Designing a minibinder for a DUF2442 domain-containing protein

The target is a DUF2442 domain-containing protein from cf. Phormidesmis sp. LEGE 11477.

Target sequence: MAVYEDDRLAVSAHYLASSRELELTLDDGSRHLIPVDRLEMVESIADAYVLIAKPTDGQLSDVKVWGGGTAVYWEPIEQVFRVNELIAGVYGRPAWMESVSISV

Starting binder sequence: NNNEENEEFTVESFKRFIEFLKKNGLFGKVLELVKDDKKKEKLYMFIREAMKIAGFPASQVPMMFKFVRKKLKKLQ

Backbone model:
């Protein structure tokens, strides 16, 4: 059984250029700051995924809440992330997460 | 090769989802939504609901959306 009923719902999403963070405000009033440079942003090429070029502030400022609050979307770079993963600190696939979470 | 839930989205995940869409009469609607870039959000929600019904992990929805758009746009 899929766990879709646990989706948290964003009511707003704003890009903070000074810190390169996504600010999410959820329907319960909580606020979350997501470091966008830690997100695994890829494009599909044939049977592989290739990291896109580092997005500019202009590209990142055009973020919208999607899917009734379940996701966010950056149209200029065609990137979509599920809100539930973002607030849980899950920014990409397991191999990606290992590469960005090494701080110990 | 097994039935355990896979956190990582794969080409096999995509193939299984396409088969589900075809068997349930949903493939034509997905093709229609893919053709119109103004309906990207509607396509995302359609895929999310179809994946929910088919039993796919919610975490795979973003990548499934990307694959469906890329692969099915090539068929147009």
């Amino acid at each position: 059984m899929a766990v879709y009923e646990d989706d948290r719902l964003a009511v707003s999403a704003h890009y903070l250029a000074s810190s390169r963070e996504l600010e999410l405000t959820l329907d319960d009033g909580s606020r979350h700051l997501i470091p966008v440079d830690r997100l695994e942003m890829v494009e599909s090429i044939a049977d592989a995924y290739v990291l896109i070029a580092k997005p500019t502030d202009g590209q990142l400022s055009d973020v919208k809440v999607w899917g009734g609050g379940t996701a966010v979307y950056w149209e200029p770079i065609e990137q979509v992330f599920r809100v539930n993963e973002l607030i849980a600190g899950v920014y990409g696939r397991p191999a990606w997460m290992e590469s960005v979470s090494i701080s110990v | 090769n097994n039935n355990e839930e896979n956190e990582e989205f794969t080409v096999e995940s995509f193939k299984r989802f396409i088969e589900f869409l075809k068997k349930n009469g949903l493939f034509g609607k997905v093709l229609e939504l893919v053709k119109d870039d103004k309906k990207k959000e509607k396509l995302y929600m359609f895929i999310r609901e179809a994946m929910k019904i088919a039993g796919f992990p919610a975490s795979q929805v973003p990548m499934m959306f990307k694959f469906v758009r890329k692969k099915l746009k090539k068929l147009q």

All structures and outcomes here come from computational prediction, and none is measured in an experiment.

Round 1. Lys40 to Glu changes a residue in binder helix 4 that lies against the target's Trp66 and Tyr73 and forms a salt bridge with its Glu75. The substitution is predicted to be neutral, and the starting design remains the parent. Glu40 keeps both aromatic contacts and hydrogen-bonds to Tyr73, but brings a negative charge close to the target's Glu75 and Glu78. The new hydrogen bond, along with small gains elsewhere, may offset the poorer electrostatics.

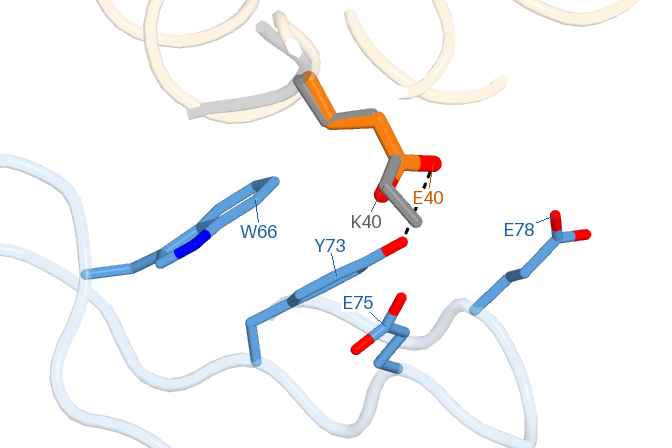
Lys40 to Glu, with the old side chain in gray, the new one in orange and the target's Trp66, Tyr73, Glu75 and Glu78 in blue. Here and below, any dashes link polar atoms that lie close in one sampled model; the discussion ignores those that don't recur across predictions.

Round 2. Phe9 to Tyr, Glu41 to Asn and Arg48 to Tyr are made together. Phe9, in a binder loop, only grazes the target's Tyr49. In helix 4, Glu41 rests on the target's Trp66 and hydrogen-bonds to its Gly67 backbone, while Arg48 lies against the target's Tyr4, hydrogen-bonds to that residue's backbone and pairs with Asp7. The variant comes out far behind in the prediction and is dropped. It cannot be placed reliably on the target, so its contacts are unknown. Losing the arginine's charge and the glutamate's reach could both matter, but the three effects cannot be separated.

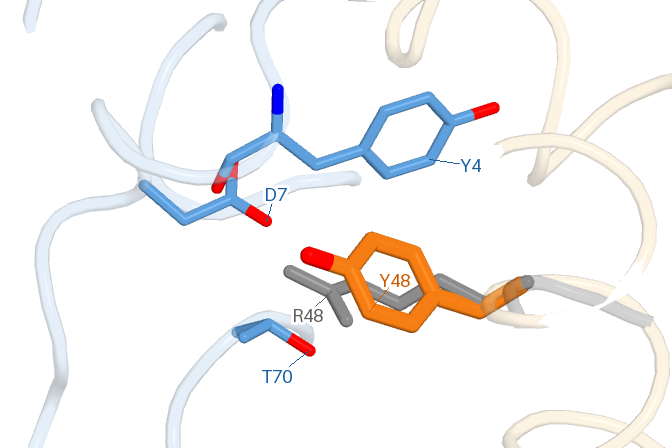
Arg48 to Tyr near the target's Tyr4, Asp7 and Thr70, with the variant laid onto the parent's pose.

Round 3. Phe9 to Trp and Glu41 to Tyr revisit the positions beside the target's Tyr49 and its Trp66 and Gly67. They come with Arg69 to Ser, at a helix 5 residue that forms a salt bridge with the target's Glu78. The calculation strongly disfavors the set, and the parent stays. Trp9 settles against Tyr49 and Tyr41 still covers Trp66, but the Gly67 hydrogen bond is gone and Ser69 makes no lasting contact. The binder's Lys40 switches from Glu75 to Glu78, and its Arg48 loses the hydrogen bond to the target's Tyr4. Added aromatic bulk apparently cannot repay the lost polar interactions.

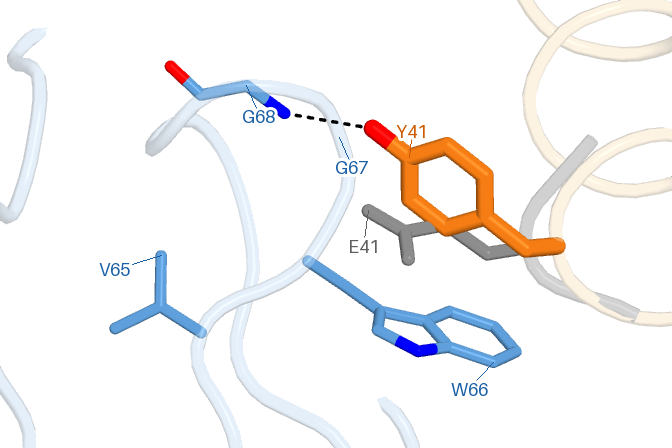
Glu41 to Tyr beside the target's Val65, Trp66, Gly67 and Gly68.

Round 4. Ser59 to Ala removes a hydroxyl from a residue early in binder helix 5 that touches the target's Glu85. The prediction is essentially unchanged, so the substitution is not kept. Ala59 only brushes the target's Arg82 and Glu85, which suggests that the serine contributes little.

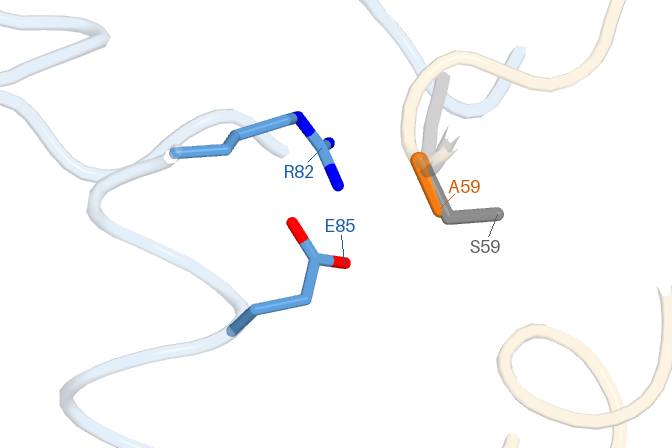
Ser59 to Ala next to the target's Arg82 and Glu85.

Round 5. Phe9 to Pro replaces the binder loop residue that skims the target's Tyr49. This is predicted to be neutral, and the parent is retained. Pro9 has no persistent contact with the target, and the binder's Arg48 loses its hydrogen bond to the target's Tyr4 backbone. Neither that bond nor the ring at position 9 seems essential in this parent.

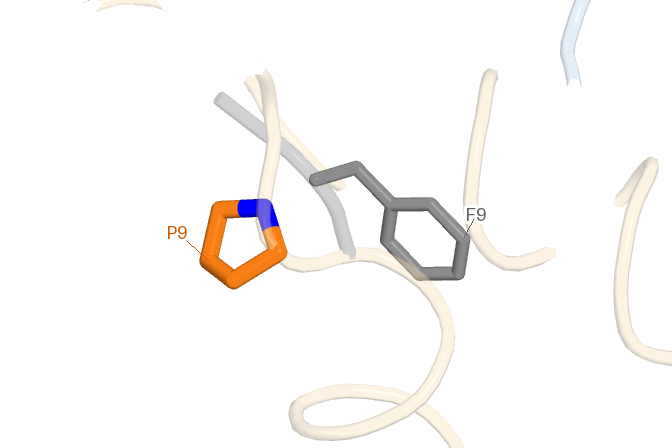
Phe9 to Pro, with the old binder laid onto the new pose and no target residue close enough to be drawn.

Round 6. Phe67 to Met alters a residue in binder helix 5 that sits against Tyr49, on a target strand. The variant comes out ahead in the prediction and becomes the parent. Met67 preserves the Tyr49 contact. Nearby, the binder's Met63 gains a backbone hydrogen bond with Tyr49 and reaches the target's Arg93, while the binder's Val11 meets the target's Asp47. A flexible, unbranched side chain probably lets this part of the binder seat more closely than a rigid ring does.

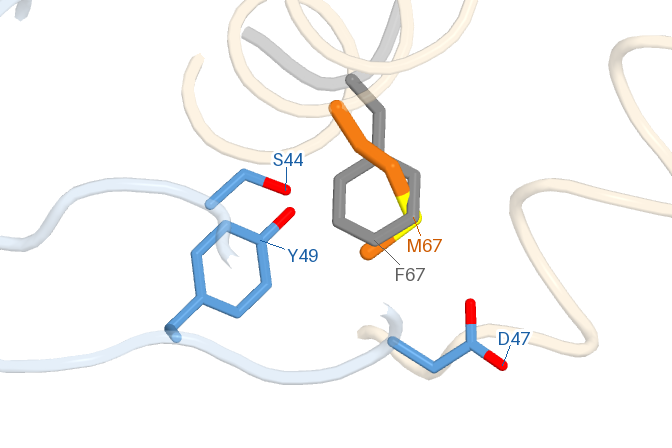
Phe67 to Met with the target's Ser44, Asp47 and Tyr49.

Round 7. Glu8 to Leu, Ser59 to Ile and Phe65 to Tyr are combined. In the parent, Glu8 in helix 1 touches the target's Arg93 and Pro94 and hydrogen-bonds to its Ala95 backbone. Ser59 sits at the fringe of the target's Arg82 and Glu85, and Phe65 in helix 5 lies over its Trp66 and Val80. The calculation favors the combination, and all three substitutions pass into the new parent. Leu8 makes no stable target contact, Ile59 leans on Glu85, and Tyr65 keeps the phenylalanine's partners. The binder's Phe9 moves from the target's Tyr49 to Arg93, and its Lys40 gains a hydrogen bond to the target's Tyr73. Fuller packing at position 59 may help, but no substitution can be credited individually.

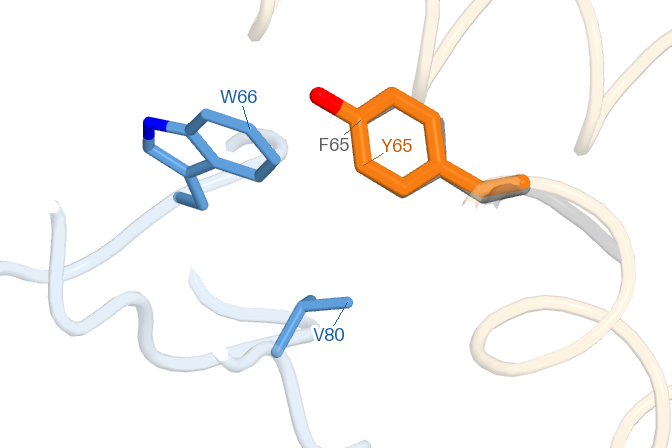
Phe65 to Tyr beside the target's Trp66 and Val80.

Round 8. Asn6 to Ser, Arg48 to Ile and Met63 to Asn are tested as a group. Asn6 in helix 1 lightly touches the target's Arg93, Pro94 and Ala95. Arg48 engages the target's Tyr4 and Asp7, and Met63 contacts its Tyr49 and Arg93. Together the substitutions are predicted to be deleterious, and they are discarded. Ser6 remains peripheral. Ile48 meets the target's Ala2 and Tyr4 but can form neither the salt bridge nor the side-chain hydrogen bond, and Asn63 holds on to Tyr49 while losing Arg93. Either loss could be responsible, and new contacts elsewhere do not compensate.

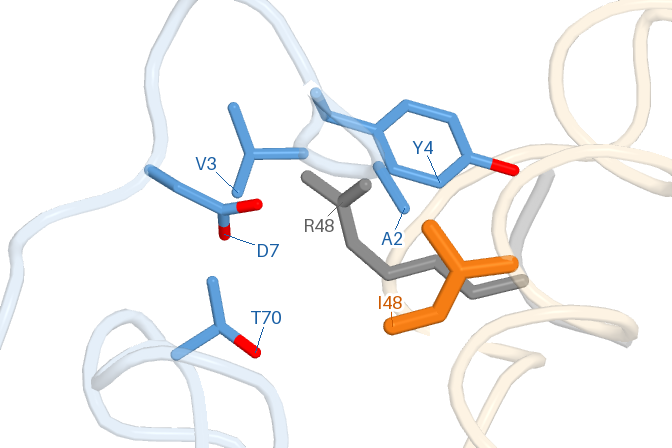
Arg48 to Ile among the target's Ala2, Val3, Tyr4, Asp7 and Thr70.

Round 9. Met45 to Asn changes a residue in binder helix 4 that covers Gly67, in a target loop. The variant falls behind in the prediction, so Met45 stays. Asn45 hardly reaches Gly67, and the binder also loses the contacts of its Phe9, Val11 and Lys40 with the target's Arg93, Asp47 and Tyr73, respectively. Glycine has no side chain to meet a partner halfway, so a long nonpolar residue probably fills this space better than a short polar one.

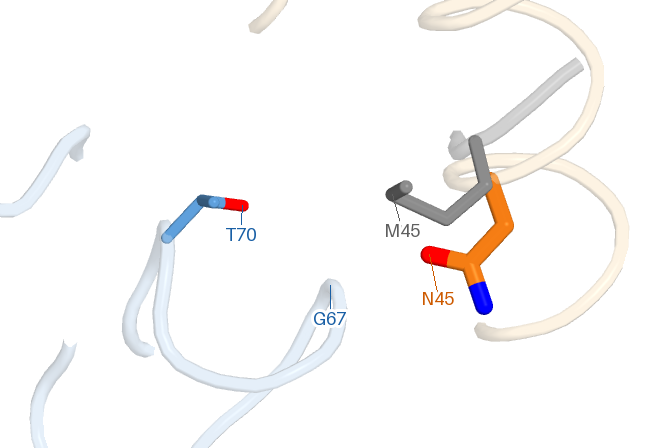
Met45 to Asn near the target's Gly67 and Thr70.

Round 10. Phe9 to Tyr, Tyr44 to Val and Lys70 to Tyr are introduced at once. Phe9 now rests on the target's Arg93, and Tyr44 in helix 4 spans its Trp66, Ala71 and Val80. Lys70 in helix 5 lies along the target's Ser44 and hydrogen-bonds to its backbone. The set is predicted to be strongly deleterious and is not kept. No trustworthy arrangement of the complex emerges. Valine is probably too short to cover the hydrophobic patch under Tyr44, though the other two substitutions may share the blame.

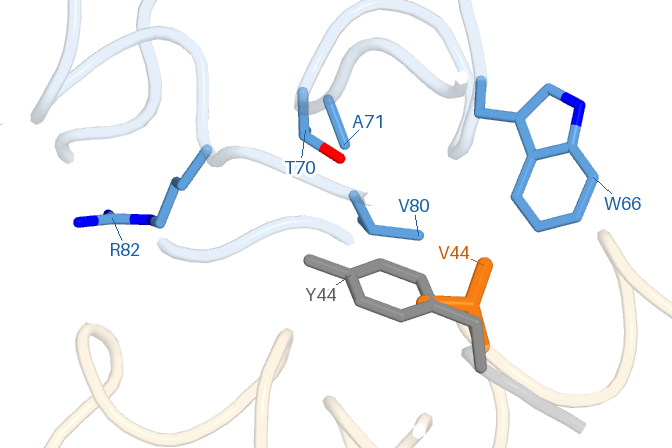
Tyr44 to Val with the target's Trp66, Thr70, Ala71, Val80 and Arg82.

Round 11. Met67 to Phe restores the original binder residue where methionine now touches the target's Asp47 and Tyr49. The calculation disfavors the reversal, and Met67 is retained. Phe67 contacts Tyr49 alone. The binder's Phe9 leaves the target's Arg93, and its Lys52 loses a salt bridge with the target's Glu5. This agrees with round 6 and supports the idea that methionine's flexibility suits the site.

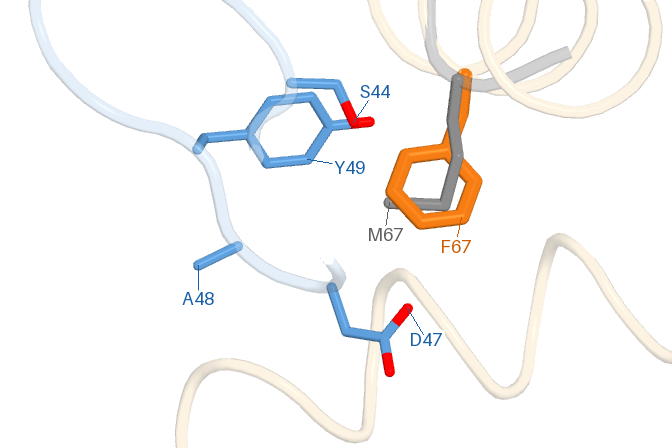
Met67 to Phe beside the target's Ser44, Asp47, Ala48 and Tyr49.

Round 12. Pro57 to Asn changes the binder loop just before helix 5, where the proline makes glancing contact with the target's Tyr4. The variant comes out level with the parent and is not adopted. Asn57 is just as marginal a contact. The binder's Ala58 and Pro62 pick up the target's Val3 and Phe81, while its Lys40 loses the bond to the target's Tyr73. The loop appears not to depend on proline's rigidity.

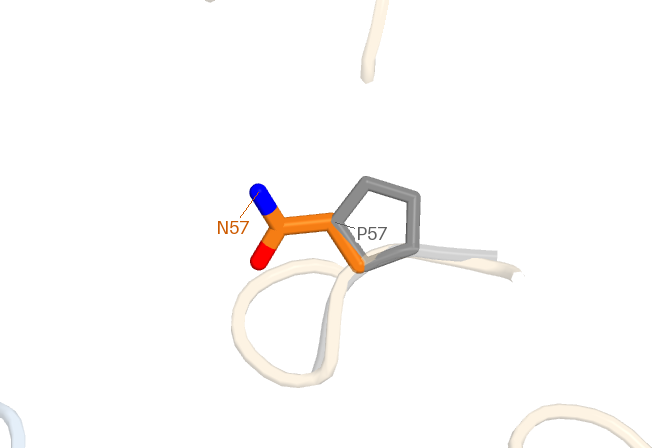
Pro57 to Asn, with no target residue close enough to be drawn.

Round 13. Ala58 to Ser adds a hydroxyl at the start of binder helix 5, against the target's Tyr4. The predicted effect is neutral, and Ala58 stays. Ser58 keeps the Tyr4 contact and hydrogen-bonds to the target's Arg82. That bond may merely replace ones that both groups could make with water.

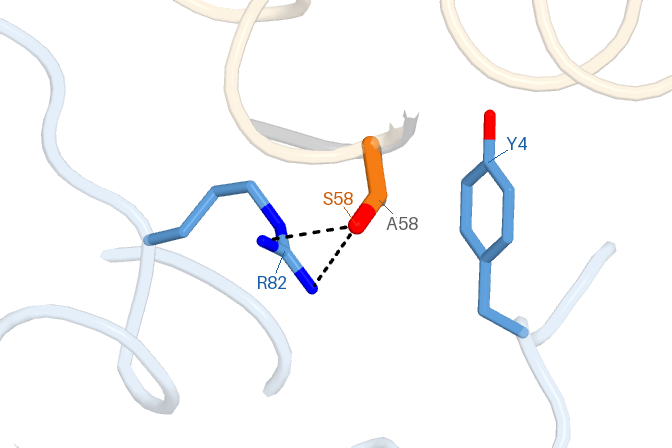
Ala58 to Ser with the target's Tyr4 and Arg82.

Round 14. Lys40 to Glu is tried on the current parent, in which the lysine touches the target's Trp66, hydrogen-bonds to its Tyr73 and pairs with its Glu75. The substitution is disfavored by the calculation and dropped. Glu40 retains only the Trp66 contact. In round 1 the glutamate gained a Tyr73 hydrogen bond in exchange for the salt bridge, whereas here both are lost, which may explain why the same substitution fares differently.

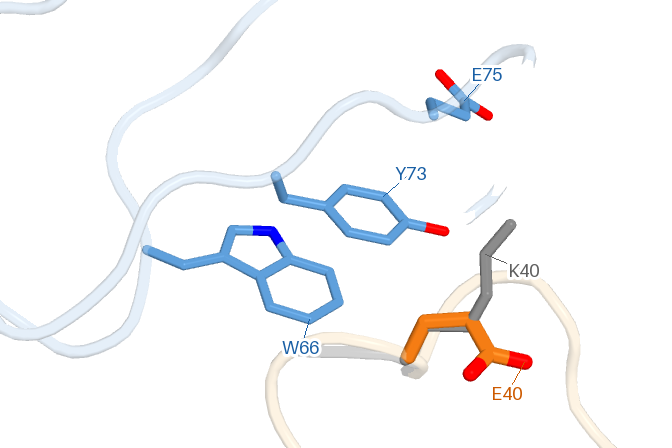
Lys40 to Glu next to the target's Trp66, Tyr73 and Glu75.

Round 15. Pro62 to Asp replaces a residue in binder helix 5 that nestles against Val80 and Arg82 on a target strand. The prediction puts the variant far behind, and the parent stands. The complex can no longer be modelled with confidence. Although Arg82 might seem a good partner for an acid, pressing a carboxylate against Val80 probably strips it of water at too high a cost. Losing proline may also alter the local shape of the helix.

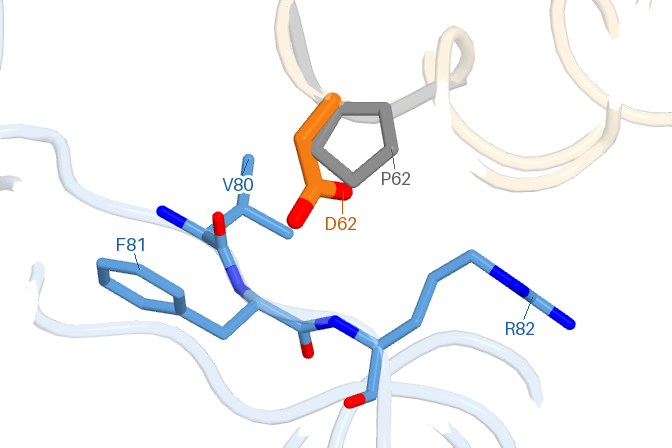
Pro62 to Asp near the target's Val80, Phe81 and Arg82, with the variant laid onto the parent's pose.

Round 16. Lys40 to Ala, Tyr44 to Phe and Lys71 to Pro are made together. Lys40 engages the target's Trp66, Tyr73 and Glu75, and Tyr44 covers its Trp66, Ala71 and Val80. Lys71 in helix 5 hydrogen-bonds to the target's Ala46 backbone and pairs with its Asp47. The variant is predicted to be deleterious and is set aside. Phe44 preserves the tyrosine's contacts, but Ala40 keeps only Trp66, and Pro71 just skims the target's Ser44. The binder's Lys70 also leaves Ser44 for a salt bridge with the target's Glu43. The lost lysine interactions and a proline late in a helix are likelier causes than the missing hydroxyl, though none is isolated.

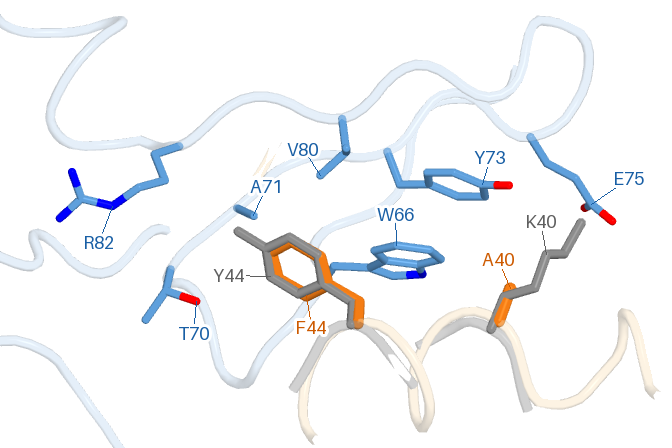
Tyr44 to Phe and Lys40 to Ala with the target's Trp66, Thr70, Ala71, Tyr73, Glu75, Val80 and Arg82.

The best design overall is the parent from round 7, which comes out far ahead of the start in the prediction and has a confidently modelled interface. It carries Glu8 to Leu, Ser59 to Ile, Phe65 to Tyr and Phe67 to Met.

Final binder sequence: NNNEENELFTVESFKRFIEFLKKNGLFGKVLELVKDDKKKEKLYMFIREAMKIAGFPAIQVPMMYKMVRKKLKKLQ

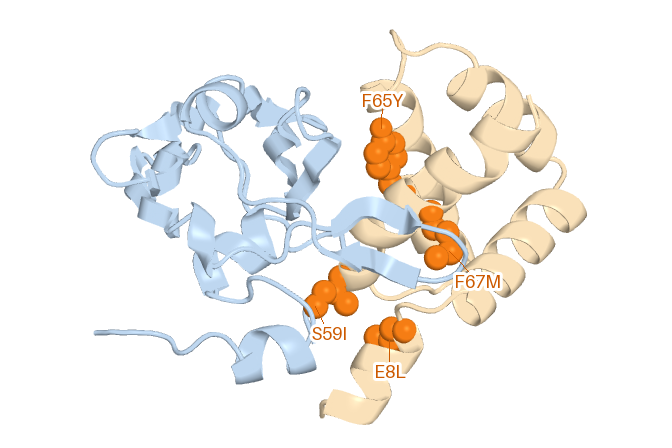
The final complex, with the target in pale blue, the binder in pale orange and the side chains that differ from the start as orange spheres.

For this target, the predictions favor an interface carried by binder helices 4 and 5, with a largely nonpolar center. Aromatic residues at binder positions 44 and 65 cover the target's Trp66 and Val80, and Pro62 fits against its Val80 and Arg82. Methionine is preferred to asparagine at position 45, over the target's Gly67, and to phenylalanine at position 67, beside its Asp47 and Tyr49.

Around that center, the predictions favor long, positively charged side chains facing the target's acids. The binder's Lys40, Arg48, Lys52, Arg69 and Lys71 pair with the target's Glu75, Asp7, Glu5, Glu78 and Asp47, respectively, although only Lys40 is tested alone. The best design also keeps Glu41, Lys66 and Lys70 for hydrogen bonds to the target's backbone. Binder positions 9, 57, 58 and 59 each tolerate the single substitution tried there. The calculation argues against an acid at position 62, or at position 40 in the improved design, and, less directly, against shrinking the ring at position 44 or trading the long polar residues for side chains that cannot make their bonds.